# Side-chain replacements in an antibody Fv directed at a HicB-like antitoxin

A lone tryptophan on a β-strand marks the binding site on this target, a HicB-like antitoxin domain-containing protein from the Terrabacteria group. The site also takes in neighboring strands, a helix and an acidic loop. All structures and binding outcomes described here are computed predictions, and none comes from an assay.

Target sequence: MMKWRVVLEADAETGDWSVWCPELPGCVSAGETEEEALENIREAIALYLEPDPIELKSGAILREVSVG

Starting Fv: VH: EVQLVQSGAEVKKPGESLRISCKGSGYSFKPEPFEWVRQMPGKGLEWMGDIYPVTGFITYSPSFQGHVTISADKSISTAYLQWSSLKASDTAMYYCARYLVPKNRPFHYWGQGTLVTVSS VL: DIVMTQTPLSLPVTPGEPASISCKSSQSLLNSRKGQRQFTWYLQKPGQSPQLLIYWVSNRASGVPDRFSGSGSGTDFTLKISRVEAEDVGVYYCQNRSIYSKTFGQGTKLEIK

Predicted starting complex, target first:
Amino acid sequence: MMKWRVVLEADAETGDWSVWCPELPGCVSAGETEEEALENIREAIALYLEPDPIELKSGAILREVSVG
Amino acid sequence: EVQLVQSGAEVKKPGESLRISCKGSGYSFKPEPFEWVRQMPGKGLEWMGDIYPVTGFITYSPSFQGHVTISADKSISTAYLQWSSLKASDTAMYYCARYLVPKNRPFHYWGQGTLVTVSS
Amino acid sequence: DIVMTQTPLSLPVTPGEPASISCKSSQSLLNSRKGQRQFTWYLQKPGQSPQLLIYWVSNRASGVPDRFSGSGSGTDFTLKISRVEAEDVGVYYCQNRSIYSKTFGQGTKLEIK
């Protein structure tokens, strides 16, 4: 299980929480509480990391590697 | 309630610079991106790019990379679209938009548009 | 970048008749939660900003009548209107919504003939 660092910020006017994963560009979420925001960013990270389709041009090859 | 208000229409000459703005209000989700969309007269919608105002992460469509600058000021919930040197082909309606997904249900808010006319 | 291709580009329809719009993506959208969340339909009525019509392939946005339905997977997506009404006139756009590419189709202009 890989851990991801997230940053939370509370909005003093609304009481809502913004959350984002700095190491995954564009991976953001929010919640009405800190706990909800953490739950939501967990889901956003999982979705972000789902594989995208890859279209290979002629002469290109696809390989998989393990890291870590 | 939730609003995106864009700056007013602009009439410019080729070679001039321009910055237009989009201010968001009436919602609590601040990390979601501001998008810019061009619609040339009589033509379809073209996604130009977006900015995540909290992180500063910016994505440009390849067609607009290097031709415009997207920026934001999260302290006032405002996004900007900027040209350093306008061309007549930049004549278009420009929309800003925000795609918000509270509780797994998306809402897509659009500004009223800013008409930019570039003529000699 | 992902190209979204709509057909037809012009769609004259008699009121009360069905209508169907096709959108094909240049790359397969995975038949997964992530992939389905990347496909959306919009309607731009004359003189208005675009509005969300169908999100995540098949879900109607708030206030959208149930005569509108969306379906599809992979590269092929369809918007259907079971019985066209006069208020449905405008230009319909499909859109891919990946993080790095949010491209629109060319648009389909629906008109009452």
């Amino acid at each position: 299980m890989m851990k991801w660092r997230v940053v939370l910020e509370a909005d003093a006017e609304t009481g809502d929480w913004s959350v984002w994963c700095p190491e995954l560009p564009g991976c953001v979420s929010a919640g009405e509480t800190e706990e909800e925001a953490l739950e939501n960013i967990r889901e956003a990270i999982a979705l972000y990391l789902e594989p995208d389709p890859i279209e290979l041009k002629s002469g290109a090859i696809l390989r998989e590697v393990s890291v870590g | 309630e939730v609003q995106l208000v864009q700056s007013g229409a602009e009439v410019k000459k080729p070679g001039e610079s321009l910055r237009i703005s989009c201010k968001g209000s009436g919602y609590s989700f601040k990390p979601e991106p501001f998008e810019w969309v061009r619609q040339m007269p009589g033509k379809g919608l073209e996604w130009m790019g977006d900015i995540y105002p909290v992180t500063g992460f910016i994505t440009y469509s390849p067609s607009f990379q290097g031709h415009v600058t997207i920026s934001a000021d999260k302290s006032i919930s405002t996004a900007y679209l900027q040209w350093s040197s306008l061309k007549a082909s930049d004549t278009a309606m420009y929309y800003c938009a925000r795609y918000l997904v509270p509780k797994n249900r998306p809402f897509h808010y659009w500004g009223q548009g800013t008409l930019v006319t570039v003529s000699s | 970048d992902i190209v979204m291709t709509q057909t037809p580009l012009s769609l004259p329809v008699t009121p009360g008749e069905p209508a169907s719009i096709s959108c094909k993506s240049s790359q397969s959208l995975l038949n997964s939660r992530k992939g389905q969340r990347q496909f959306t339909w919009y309607l731009q009525k004359p003189g208005q900003s675009p509005q969300l019509l169908i999100y995540w392939v098949s879900n109607r946005a708030s206030g959208v009548p149930d005569r509108f339905s969306g379906s599809g997977s992979g590269t092929d997506f369809t918007l259907k209107i079971s019985r066209v009404e006069a208020e449905d006139v405008g230009v319909y756009y499909c859109q891919n919504r990946s993080i790095y590419s949010k491209t629109f189709g060319q648009g389909t202009k629906l008109e009452i003939k």

Binder residues carry the prefix HC (heavy chain) or LC (light chain), and residues without a prefix belong to the target. Numbering is sequential along each chain. Each round tests one replacement against the working design, the best so far, which is initially the starting Fv.

## The acidic loop and the strand edge

Round 1 tests LC K34M in CDR-L1. The lysine lies against Leu47 and Glu50, hydrogen-bonds to the backbone of Tyr48 and Glu50, and forms a salt bridge with Asp52. Predicted binding is weaker, and the lysine stays. The variant cannot be placed reliably, but methionine lacks the charged amine, which probably anchors this loop.

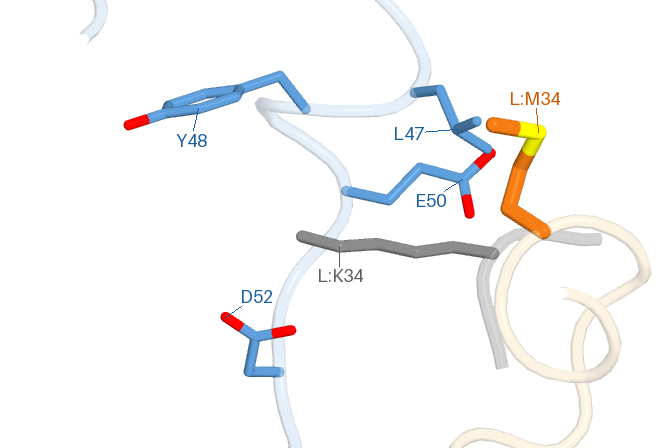
LC K34M, laid onto the earlier pose near Leu47, Tyr48, Glu50 and Asp52, with the old side chain gray, the new one orange and target residues blue. Here and below, any dashes link polar atoms that lie close in one sampled model; the discussion ignores those that don't recur across predictions.

In round 2, LC L30V shortens a CDR-L1 leucine that rests on Asp52 and Pro53. The calculation shows no preference, so leucine is retained. The pose is too uncertain to say what valine touches.

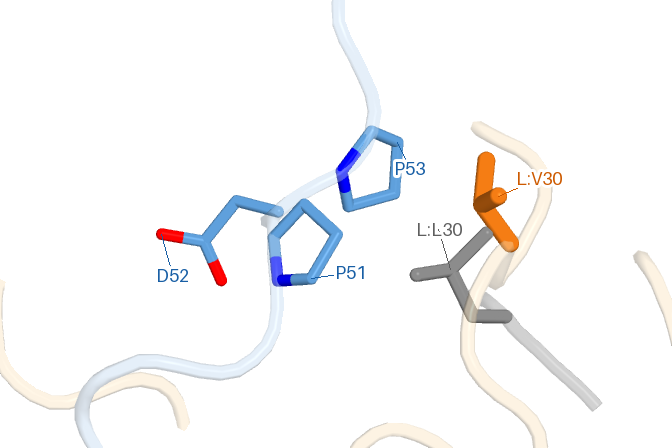
LC L30V beside Pro51, Asp52 and Pro53.

Round 3 applies HC F29L to a CDR-H1 phenylalanine that contacts Ala30. Affinity is expected to stay about the same, and the replacement is dropped. Leucine instead meets Glu9 and makes a backbone hydrogen bond to Ser18, perhaps an even exchange.

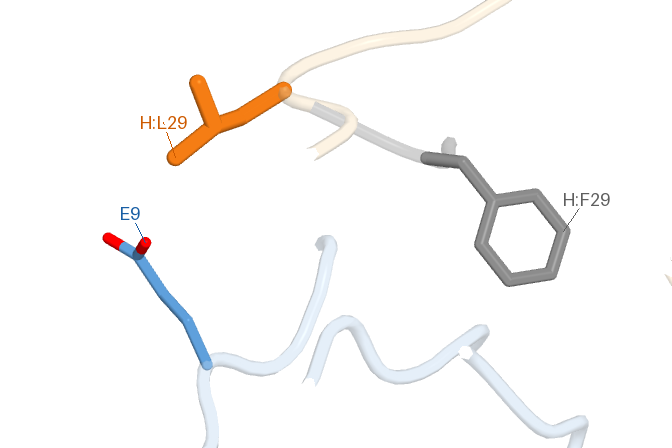
HC F29L near Glu9, with the old binder laid onto the new pose.

LC R33K, in round 4, replaces a CDR-L1 arginine that touches Leu47 and pairs with Glu50. Predicted binding is essentially unchanged, and arginine remains. Lysine keeps the Leu47 contact without the salt bridge, suggesting that this ion pair contributes little.

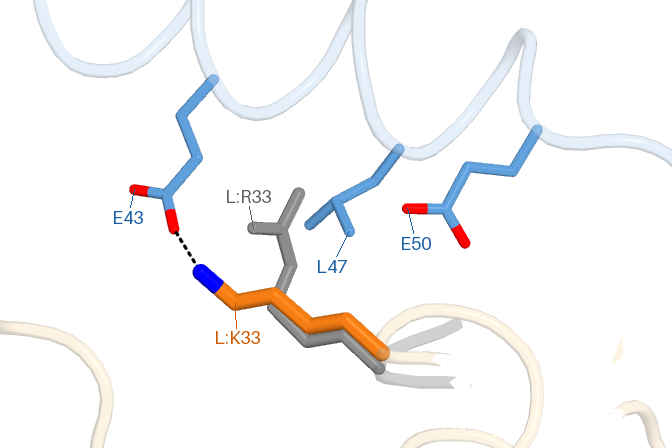
LC R33K with Glu43, Leu47 and Glu50.

Round 5 introduces LC I99R in CDR-L3, where isoleucine sits against Tyr48. The calculation neither favors nor disfavors it, and it is not kept. Arginine preserves that contact and adds a salt bridge to Asp52, while HC Phe57 loses touch with Gly26. The gain and loss may cancel.

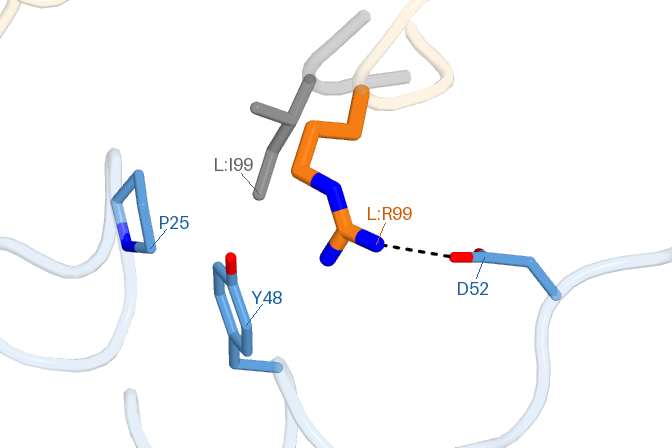
LC I99R with Pro25, Tyr48 and Asp52.

## The Trp20 strand and the adjoining turn

Round 6 tests HC V54A, trimming a CDR-H2 valine that leans on Trp20. No clear change in affinity is expected, and valine stays. Although the variant's pose is unreliable, the outcome hints that valine draws little from the indole ring.

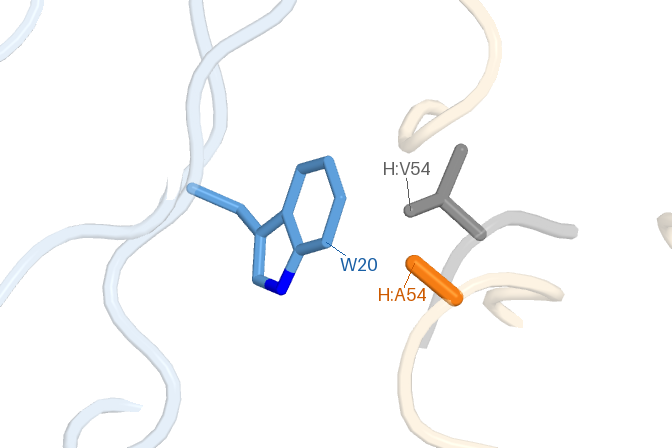
HC V54A next to Trp20.

In round 7, HC K30Y replaces the CDR-H1 lysine that forms a salt bridge with Asp11. Predicted binding holds level, leaving the working design as it is. Tyrosine only grazes Ser18, and the bridge from LC Arg37 to Glu43 also disappears. Neither ion pair appears essential.

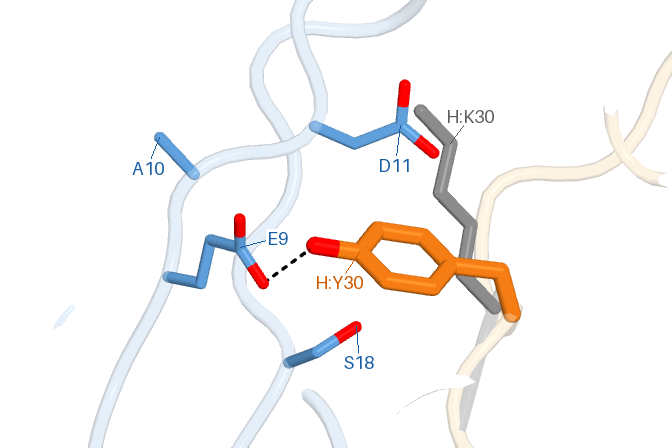
HC K30Y with Glu9, Ala10, Asp11 and Ser18.

Round 8 makes HC T55E in CDR-H2, at a threonine in contact with Trp20. The calculation strongly favors this replacement, and it enters the working design. Glutamate lies against Trp20 and Pro25 and hydrogen-bonds to the backbone of Gly26. Elsewhere, HC Val54 gains contact with Ser18, and LC Arg37 loses its bridge to Glu43. A carboxylate is a good acceptor for a backbone NH, so the new bond probably fastens CDR-H2 to this turn.

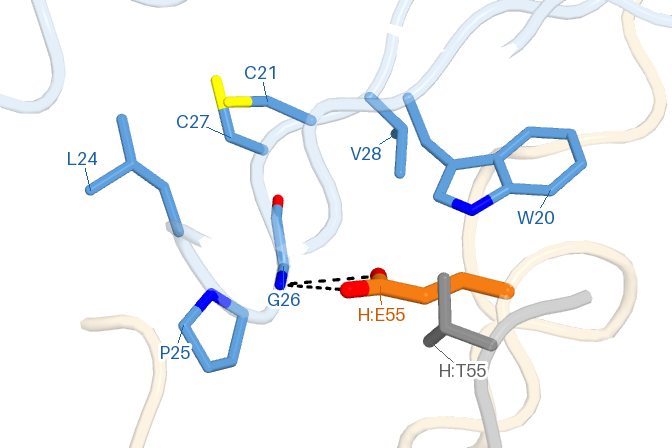
HC T55E with Trp20 and the segment from Leu24 to Val28.

Round 9 examines LC Y100W, at a CDR-L3 tyrosine that only brushes Pro25. Predicted binding is much the same, so tyrosine is kept. Tryptophan makes an equally marginal contact with Tyr48, suggesting that the larger ring finds little to engage.

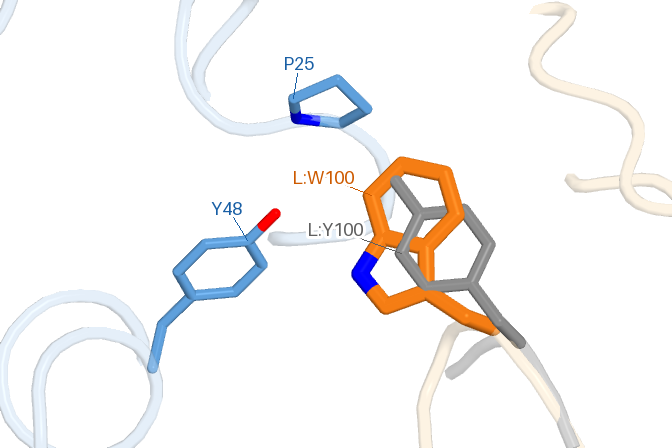
LC Y100W with Pro25 and Tyr48.

## The surface around Val28

Round 10 brings HC Y52H to the CDR-H2 tyrosine covering Gly26 and Val28. This replacement is expected to reduce affinity sharply and is discarded. No dependable pose emerges. Glycine leaves the backbone open to a flat ring, and the smaller, more polar imidazole may cover this patch poorly.

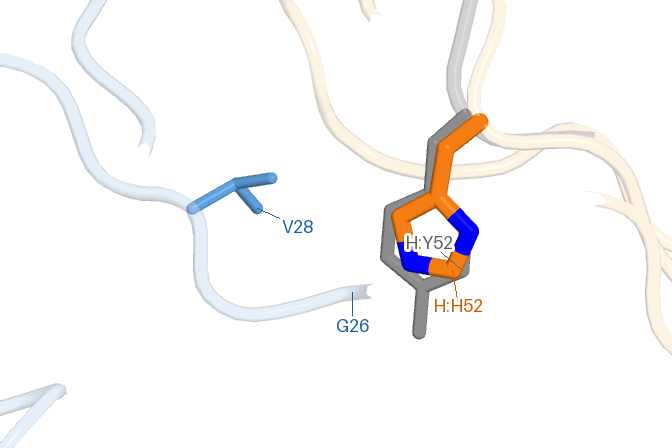
HC Y52H with Gly26 and Val28.

In round 11, HC E32F replaces a CDR-H1 glutamate that scarcely reaches Val28. Predicted binding is stronger, and phenylalanine is carried forward. Its ring settles on Val28 and Ser29. HC Pro102 gains a backbone hydrogen bond to Asn40 and LC Ile99 reaches Gly26, while HC Pro31 leaves Ala30 and HC Val54 leaves Ser18. A nonpolar ring probably suits this uncharged strand surface better than a carboxylate does.

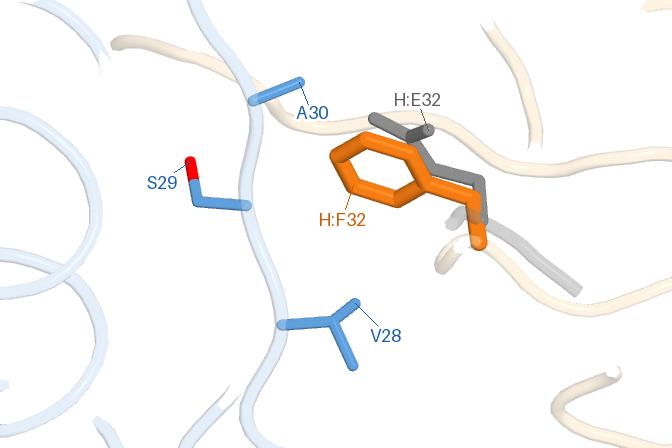
HC E32F with Val28, Ser29 and Ala30.

Round 12 tests HC P102L in CDR-H3, where the proline backbone hydrogen-bonds to Ser29 and Asn40. The calculation rates the two about equally, and proline remains. Leucine makes only a glancing contact with Ala30, and the salt bridge from HC Lys103 to Glu36 is lost. The contacts do not explain why these losses cost so little.

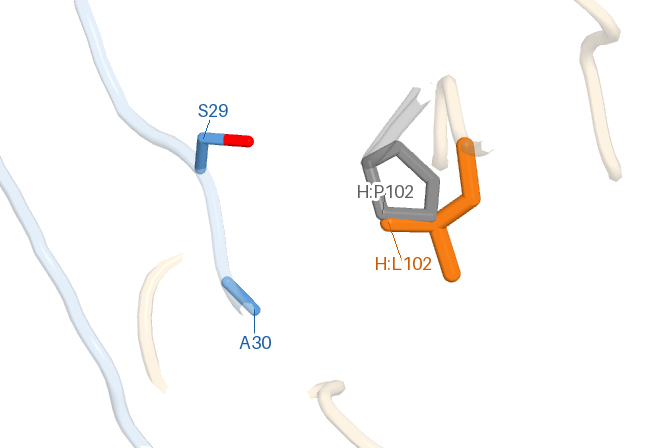
HC P102L with Ser29 and Ala30.

HC F32A, in round 13, removes the ring that now rests on Val28 and Ser29. It is heavily disfavored by the calculation, so phenylalanine stays. Alanine makes no lasting contact with the target. HC Phe57 loses Gly26 and LC Leu30 loses Pro51, although HC Ser28 gains a backbone hydrogen bond to Ser18. Since alanine is also uncharged, the benefit in round 11 likely comes from the ring's packing rather than from charge removal alone.

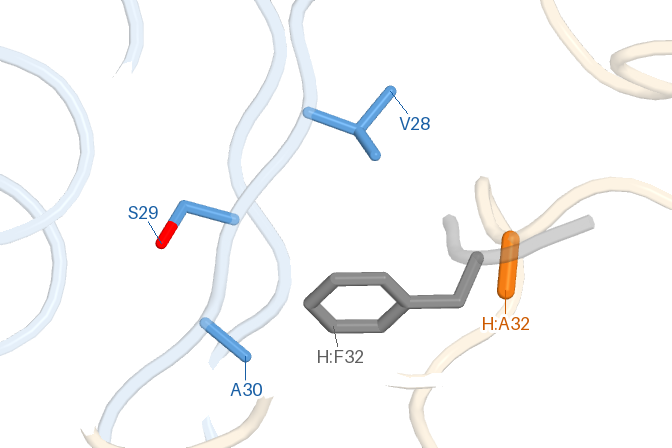
HC F32A with Val28, Ser29 and Ala30.

## From the acidic loop across to Trp20

Round 14 repeats LC I99R in the updated working design, where isoleucine touches both Gly26 and Tyr48. Predicted binding again shows no real change, and isoleucine is retained. Arginine contacts Tyr48 and pairs with Asp52, and LC Lys34 picks up Leu47. Neither this position nor HC Phe57 now touches Gly26, so the added salt bridge may again be offset by lost packing.

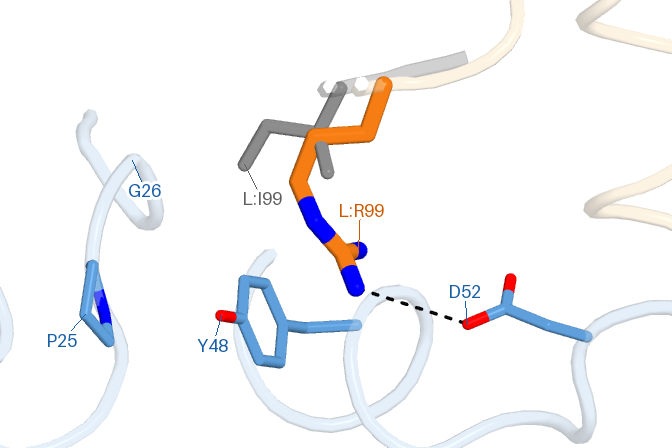
LC I99R with Pro25, Gly26, Tyr48 and Asp52.

Round 15 applies HC E55D to the glutamate that contacts Trp20 and bonds to the Gly26 backbone. Expected affinity is about equal, and glutamate stays. Aspartate keeps the hydrogen bond but gives up the Trp20 contact, which points to that bond as the main contribution of this position.

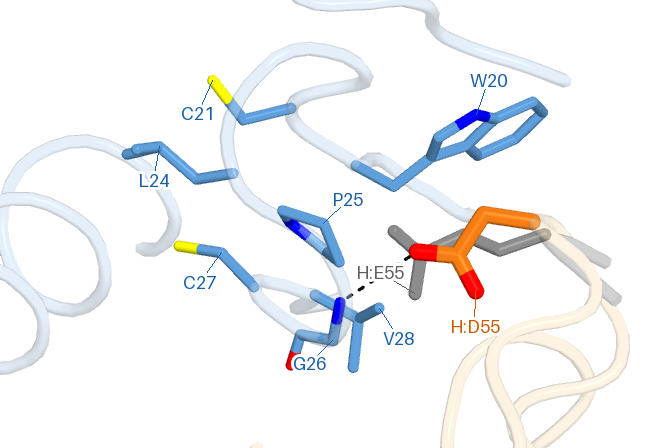
HC E55D with Trp20, Pro25, Gly26 and Cys27.

In round 16, LC K34P replaces the lysine bonded to Tyr48, Glu50 and Asp52. Predicted binding is far weaker, and the variant is set aside. Proline has no persistent target contact. LC Leu30 loses Pro51 and LC Ile99 loses Gly26, while HC Asn104 gains Glu43. Like methionine, proline lacks the amine, but it also has no backbone NH and restricts the loop, which may explain the larger penalty.

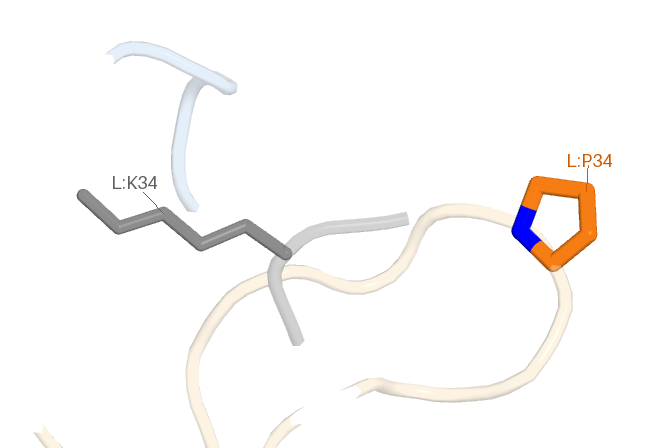
LC K34P, with the old binder laid onto the new pose and no target residues drawn.

Round 17 tests HC V54I, adding a carbon to the valine against Trp20. The replacement is expected to enhance affinity and is adopted. Isoleucine has the same partner, so no new contact explains the gain. With alanine and valine performing alike earlier, it may be that only the longer side chain fits snugly against the indole.

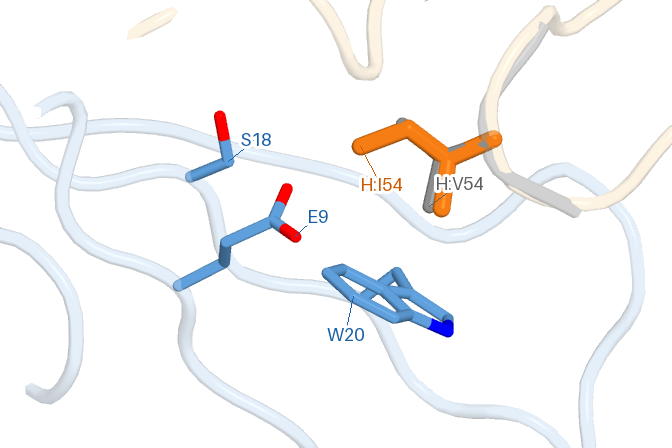
HC V54I with Glu9, Ser18 and Trp20.

## The resulting interface

The best design overall carries HC E32F/V54I/T55E and an unchanged light chain. Its predicted binding is much stronger than that of the starting Fv, and the modelled interface is of moderate confidence.

Final Fv: VH: EVQLVQSGAEVKKPGESLRISCKGSGYSFKPFPFEWVRQMPGKGLEWMGDIYPIEGFITYSPSFQGHVTISADKSISTAYLQWSSLKASDTAMYYCARYLVPKNRPFHYWGQGTLVTVSS VL: DIVMTQTPLSLPVTPGEPASISCKSSQSLLNSRKGQRQFTWYLQKPGQSPQLLIYWVSNRASGVPDRFSGSGSGTDFTLKISRVEAEDVGVYYCQNRSIYSKTFGQGTKLEIK

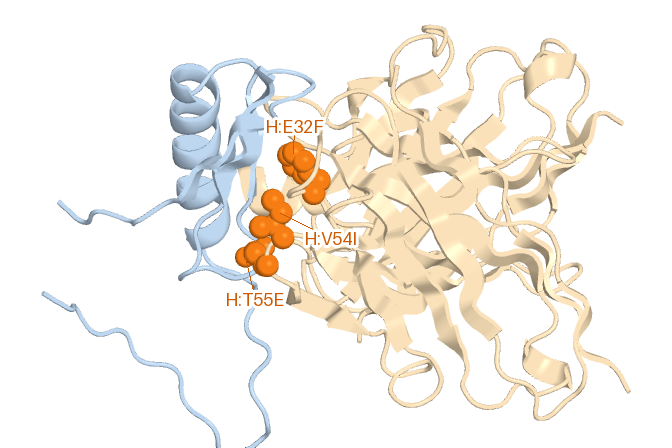
The whole final complex, with the target pale blue, the binder pale orange and the replaced side chains as orange spheres.

The predictions favor broad aromatic rings over the stretch from Gly26 to Ser29, supplied by HC Phe32 and HC Tyr52. Beside them, they favor isoleucine at HC 54 against Trp20, and a carboxylate at HC 55, either glutamate or aspartate, to accept a hydrogen bond from the Gly26 backbone. At the acidic loop they favor LC Lys34, which engages both backbone groups and Asp52.

The replacements to avoid, by these calculations, are alanine or glutamate at HC 32, histidine at HC 52, a return to threonine at HC 55, and methionine or proline at LC 34. Salt bridges made from HC 30, LC 33 or LC 99 can come or go with little predicted effect. Although the target is acidic, the predictions reward close nonpolar packing and well-placed bonds to its backbone more than additional positive charge.